# Substitutions in a nanobody against ModA

The target is the molybdate-binding protein ModA: MFRKHPVLALSLALAAAWGPSAHAGDLVVSAAASLTNAFKDVAQAYEKEHAGTKVILNFGASDVLLQQIVKGAPADVFASADQKAMDKAVEEKAVKPESRVDFAANQVVLIVPTDSKANITALKDLTRDDIKRIAYGNPASVPVGRYTQGALQAAGLWDAVQAKSVLAQNGRQSLDYVSGGEVDAGFVFATDAAIMPDKVKVAVRVPSQTPVTYPIAVTARDAAAQEAKRFVAYVMSPAGQEILSRYGFQKP

The starting nanobody, numbered sequentially along its chain: DVQLVESGGGLVQPGGSLRLSCAASGFTISDALMGWFRQAPGKEREFIGAIFGYTDYTWYAYSEKGRFTISRDNSKNTLYLQMNSLRPEDTAVYYCAAEVAYGGDDSSEFYWGQGTLVTVSS

This is the structural model for those sequences.
């Protein structure tokens, strides 16, 4: 039985890395963990269109990926789940700032079970007496919960919804509460809702006080710079965007 | 709970070979960044090499080129370090490490094993 080591992070210890000799056609893409399933499909589709290229995927939290890149881990493309990590990547000169583009957006949505008869069409419907339990991530520890709280505060609905709260430890637990019929409605990201299209449906798309947008950029590593540009262009193309939309991402 | 347990250390003669194992539980190693580190007496913990999650892409510290190989067996949820042409300078405690990403919340957790001692001596 071992606890986490609070002082030594893997990213701090990756200095002075030496990879295998570069293979012609290798392209290393470091992408936020929330992009895992979408980018597996994007990579596969890209490889089919670009014979001789192998896309090597590395997934992790956006700020951890940046620290890996700064410390010398191989990466040709950086795709972040937030703008702050990309801002820092520009500050650290880890990416080519002219290559930065927003490639996707996400949105908080209110979901209900697919067989729900509640007919919820607006957030204020959550104040009805027949809506008794509402799941959302705990704002103290869950990012989607903070976006949810902010949106409900802006709409003047936070107190009413909070009185009916079933707090979740993460977005997936919120999704599970709704899909299992344990709550009347729940707040998740649109990408979470897309995981169970047979079990939940989107009742309301929640306006965000802060946009949830995803930036991508070519890194400062020049080993595969032209291929990295083509990959970013592919992500931005109609084909790449169609793949992202299947996972619940929206256009930026 | 996430756990990493190293094994396979011991005494080996100079020029010999040794294979270290790191048995992982509480997560799937093919979804994580996995790495090997070592710490010789009186020295800082030193990066040896790593393997990306999802793919078999590996990279190594310059000092270890050609002697050490990282691999994994996903069916046993186990990471390996093959060490060849061992030298007395390779005497150290060897640690397995993992970075486990949690996609929905854009977060990572870091885990270390307790280490296994390798002694290279005549």
């Amino acid at each position: 039985m071992f606890r986490k080591h609070p002082v030594l992070a893997l990213s701090l210890a990756l200095a002075a890395a030496w990879g295998p000799s570069a293979h012609a056609g290798d392209l290393v893409v470091s992408a936020a963990a929330s992009l895992t399933n979408a980018f597996k499909d994007v990579a596969q589709a890209y490889e089919k269109e670009h014979a001789g290229t192998k896309v090597i995927l590395n997934f992790g939290a956006s700020d951890v990926l940046l620290q890996q890149i700064v410390k010398g881990a191989p990466a040709d493309v950086f795709a972040s789940a937030d703008q702050k990590a990309m801002d820092k990547a520009v500050e650290e000169k880890a990416v080519k700032p002219e290559s930065r583009v927003d490639f996707a957006a996400n949105q908080v949505v209110l979901i209900v079970p697919t067989d729900s008869k509640a007919n919820i069409t607006a957030l204020k419907d959550l104040t009805r007496d027949d809506i008794k339990r509402i799941a959302y991530g705990n704002p103290a520890s869950v990012p989607v919960g903070r976006y949810t709280q902010g949106a409900l505060q802006a709409a003047g609905l936070w107190d009413a919804v909070q009185a009916k709260s079933v707090l979740a430890q993460n977005g997936r637990q919120s999704l599970d509460y709704v899909s299992g019929g344990e709550v009347d409605a729940g707040f998740v990201f649109a990408t979470d809702a897309a995981i169970m299209p047979d079990k939940v449906k989107v009742a309301v798309r929640v306006p965000s006080q802060t946009p949830v947008t995803y930036p991508i950029a070519v890194t400062a590593r020049d080993a595969a710079a032209q291929e990295a540009k083509r990959f970013v262009a592919y992500v931005m193309s109609p084909a790449g965007q169609e793949i992202l939309s299947r996972y619940g991402f929206q256009k930026p | 709970d996430v756990q990493l347990v190293e094994s396979g250390g011991g005494l080996v003669q100079p020029g010999g070979s040794l294979r270290l194992s790191c048995a992982a539980s509480g997560f799937t190693i093919s979804d994580a960044l996995m790495g090997w580190f070592r710490q010789a007496p009186g020295k800082e913990r030193e990066f040896i090499g790593a393997i990306f999650g999802y793919t078999d892409y590996t990279w190594y510290a310059y000092s270890e080129k050609g002697r050490f190989t990282i691999s994994r067996d996903n069916s046993k949820n186990t990471l390996y370090l093959q060490m060849n042409s061992l030298r007395p300078e390779d005497t150290a405690v060897y640690y397995c490490a993992a970075e486990v990403a949690y996609g929905g919340d854009d977060s990572s957790e870091f885990y270390w094993g307790q280490g296994t001692l390798v002694t290279v001596s005549s």

Every structure and binding outcome here is a computer prediction, and none has been measured.

## Step 1: T55Y

For T55Y, the model expects binding to fall. In the starting design, T55 sits in the nanobody's CDR2 and rests against target I56. With tyrosine there, the model cannot place the binder reliably, so we have no new contacts to read. Perhaps the ring is too large for this spot. The starting design remains the running best.

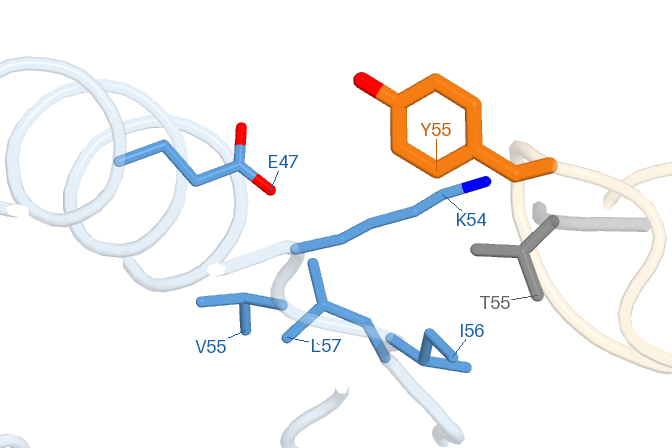
T55Y laid onto the earlier pose, with the old side chain in gray, the new one in orange, and target residues including K54, V55 and I56 in blue. Each close-up shows one of several predicted models, with close polar atoms joined by dashes; some don't hold up in repeat predictions, and the text doesn't count them.

## Step 2: S107G

The S107G variant is predicted to bind less strongly. S107, in CDR3, only grazes target A61, and the glycine variant yields no trustworthy pose. So light a contact hardly explains the loss, though glycine may leave the loop too flexible. We keep the serine.

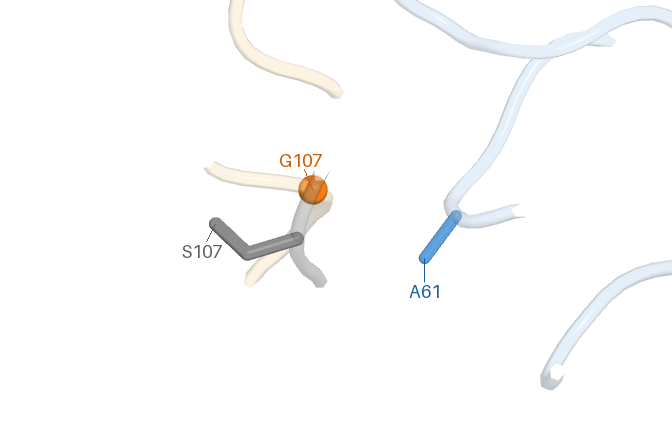
S107G beside target A61.

## Step 3: F110E

Next we flag F110E, which is predicted to be much tighter than the running best. F110, in CDR3, lies against target A9 and V64, whereas the glutamate finds no lasting partner. The pose shifts, however, and CDR2 gains contacts: binder F52 reaches target P74, and binder Y57 reaches target D26 and V28.

The benefit plausibly comes from this reseating of the aromatic rings, so a substitution in one loop may pay off in another. We carry F110E forward in the new running best.

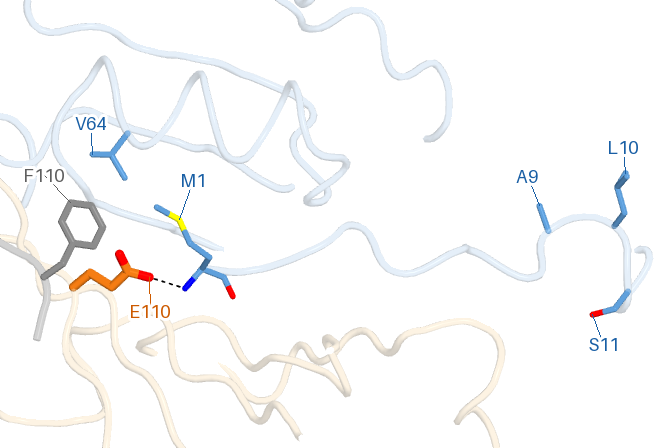
F110E with target A9, L10, S11 and V64.

## Step 4: L33K

Carrying L33K, the binder is predicted to be impaired relative to the running best. L33, in CDR1, just brushes target N58 and Q68. The lysine forms hydrogen bonds to target N58 and the backbone of F59, and binder E99 gains one to target S11.

But the pose moves: binder F52 loses target V28 and P74, and binder Y57 loses target D26. The added hydrogen bonds apparently do not make up for the lost packing, and leucine stays.

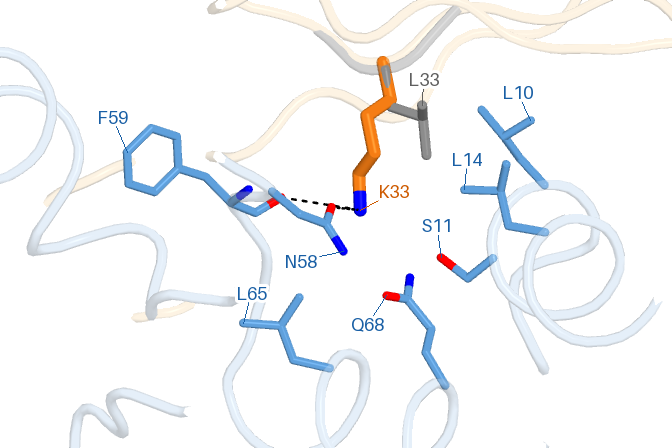
L33K, with the old binder laid onto the new pose, near target N58, F59 and Q68.

## Step 5: Y57V

Y57V modifies the binder's CDR2, and its predicted affinity falls sharply. The tyrosine spans target D26, V28, I56 and P74. Valine keeps I56 and picks up A22, but gives up the rest. A short, branched side chain probably cannot cover this broad, mostly nonpolar patch as a ring can. We keep Y57.

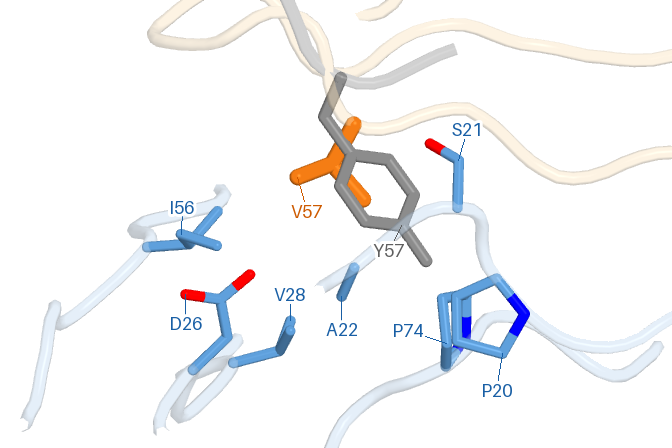
Y57V among target A22, D26, V28, I56 and P74.

## Step 6: W59T

With W59T, the modelled binder appears to hold the target less tightly. W59, in CDR2, leans on target P74, while threonine makes only glancing contacts around target L14, A17 and W18.

The binder shifts, bringing its L33 and F52 against target L14, and F52 against W18 too. Meanwhile F52 leaves target V28 and P74, and Y57 leaves target D26. The large indole may help hold CDR2 in place, and we retain it.

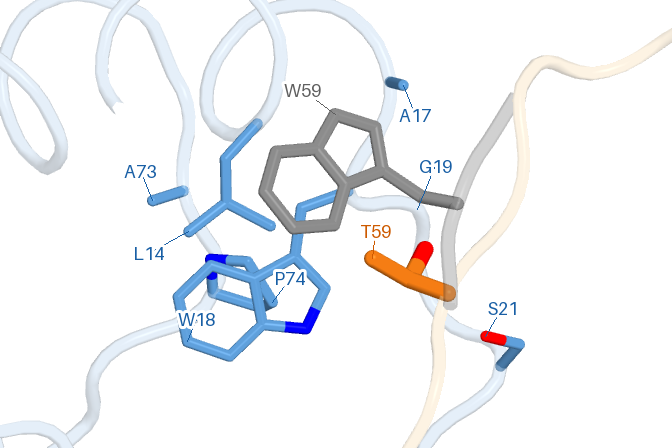
W59T with target L14, A17, W18, A73 and P74.

## Step 7: T55I

For T55I, the model expects binding to fall steeply. In the running best, this CDR2 threonine contacts target K54 and I56. Isoleucine keeps only I56, and neighboring binder Y57 loses target D26. Tyrosine and isoleucine both fare worse here, which suggests a preference for a small, polar side chain. T55 stays.

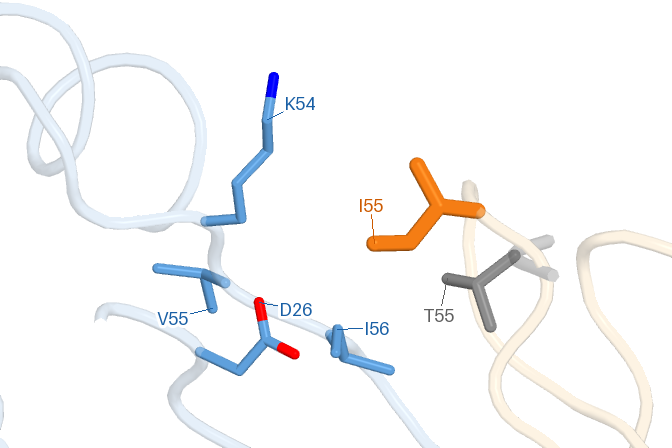
T55I beside target D26, K54, V55 and I56.

## Step 8: G103P

The G103P variant is predicted to bind more strongly. In the running best, G103 in CDR3 only skims target A33 and S34. Proline settles against target T36, and binder D106 no longer sits close to the like-charged target D82.

Proline offers a nonpolar surface and restricts the backbone, so better packing, a steadier loop and less repulsion could all contribute. G103P joins F110E in the running best.

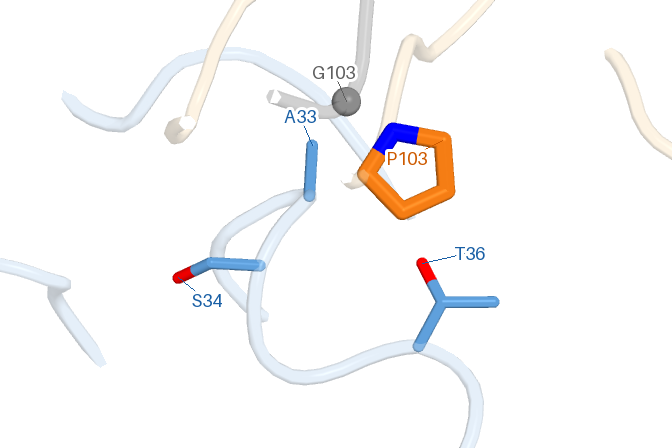
G103P next to target A33, S34 and T36.

## Step 9: S107E

We flag S107E, which is expected to be looser than the running best. The CDR3 serine lightly touches target A33, G60 and A61, and glutamate makes similarly faint contact with K4, A33 and A61, without a salt bridge. These contacts do not explain the result. Since glycine also loses here, serine may suit the shape of the loop, and we leave it in place.

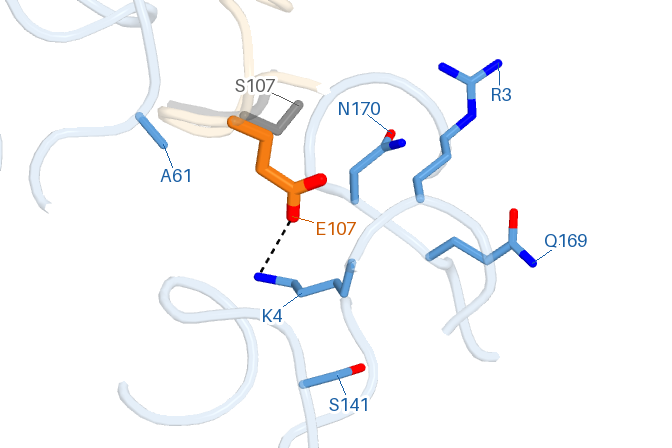
S107E with target R3, K4, A61 and N170.

## Step 10: F52W

Carrying F52W, the binder is greatly impaired in predicted binding relative to the running best. F52, in CDR2, nestles among target V28, I56, N58 and P74. Tryptophan retains all but V28. That is a modest change for so large a drop, and it may be that the bulkier ring fits this site poorly. We keep phenylalanine.

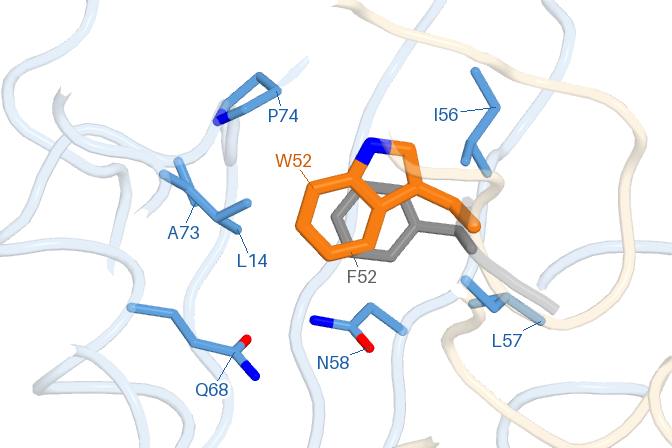
F52W among target I56, N58, A73 and P74.

## Step 11: F52E

Through F52E the binder changes at the same position, and its computed affinity falls a long way. Where phenylalanine covers target V28, I56, N58 and P74, the glutamate variant has no dependable placement. Putting a charge against this largely hydrophobic surface is probably costly. Taken with tryptophan, this suggests that both size and nonpolar character matter, so F52 stays.

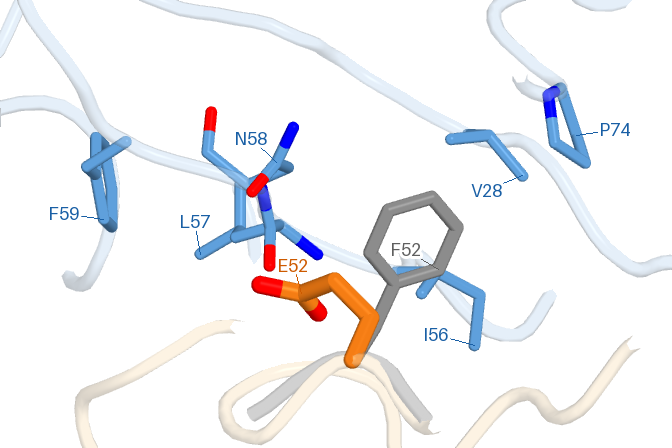
F52E laid onto the earlier pose, near target V28, I56, N58 and P74.

## Step 12: D105H

With D105H, the binder appears in the model to bind far less tightly. D105, in CDR3, lies against target N170, while histidine holds no consistent contact. Elsewhere, binder T58 gains a backbone hydrogen bond to target S21, and binder E110 meets target H5, but these evidently do not compensate. The compact aspartate may fit better beside the polar N170, and we retain it.

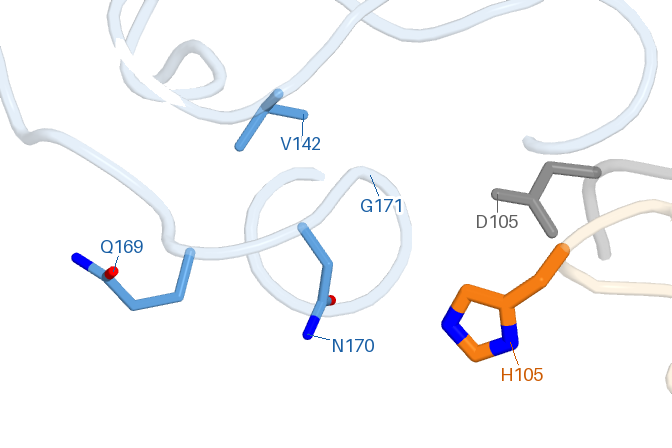
D105H with target V142, Q169, N170 and G171.

## Step 13: P103N

For P103N, the model expects binding to drop substantially. The proline's packing against target T36 gives way to marginal contacts with A33, S34, T36 and N37. Binder S108 also loses target G60, although framework F37 gains target L12.

Proline outperforms both glycine and asparagine, consistent with its rigid ring helping to seat CDR3. It stays in the running best.

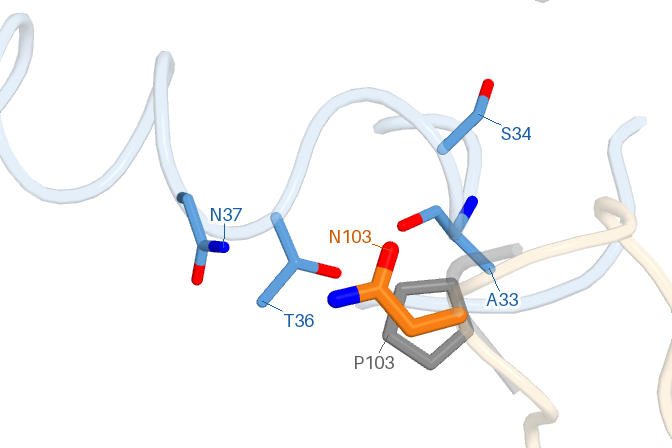
P103N beside target A33, S34, T36 and N37.

## Step 14: W59M

The W59M variant is predicted to bind much less strongly. The CDR2 tryptophan now covers target A73 and P74. Methionine keeps P74 but trades A73 for A17.

New contacts appear elsewhere, including a salt bridge from binder D31 to target K40. Yet binder F47 loses target L14, and F52 again loses target V28 and P74. As with threonine, removing the indole seems to unsettle the neighboring packing, so we keep W59.

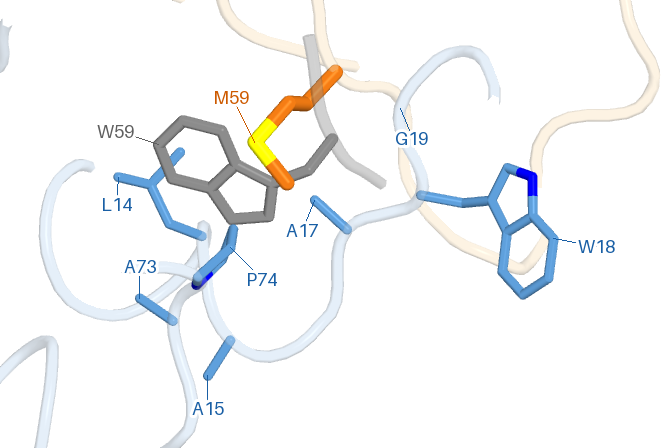
W59M with target L14, A17, A73 and P74.

## The overall best: G103P/F110E

The best design of the series carries G103P/F110E. It is predicted to bind far better than the start, and the model is confident of its interface.

Its sequence is: DVQLVESGGGLVQPGGSLRLSCAASGFTISDALMGWFRQAPGKEREFIGAIFGYTDYTWYAYSEKGRFTISRDNSKNTLYLQMNSLRPEDTAVYYCAAEVAYPGDDSSEEYWGQGTLVTVSS

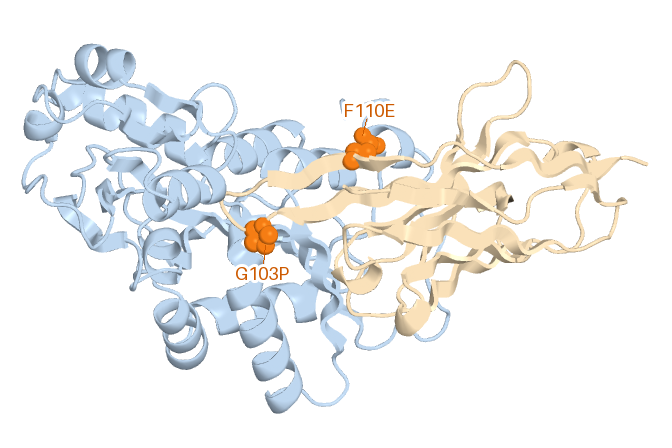
The whole G103P/F110E complex, with ModA in pale blue, the binder in pale orange and the substituted side chains as orange spheres.

So what does ModA want from a binder? The predictions favor an aromatic CDR2 spread over target V28, I56, A73 and P74, with phenylalanine at 52, tyrosine at 57 and tryptophan at 59, alongside a small threonine at 55. Binder F47, Y54 and Y62 extend this aromatic surface, though no step tests them.

In CDR3, they favor proline at 103 against target T36, aspartate at 105 beside target N170, and serine at 107. At 110 they prefer glutamate to phenylalanine, apparently for its effect on the whole pose.

They argue against enlarging or charging position 52, adding bulk at 55, removing the rings at 57 or 59, and placing lysine at 33. In this series, new hydrogen bonds or a salt bridge do not rescue predicted binding when the CDR2 rings lose their contacts.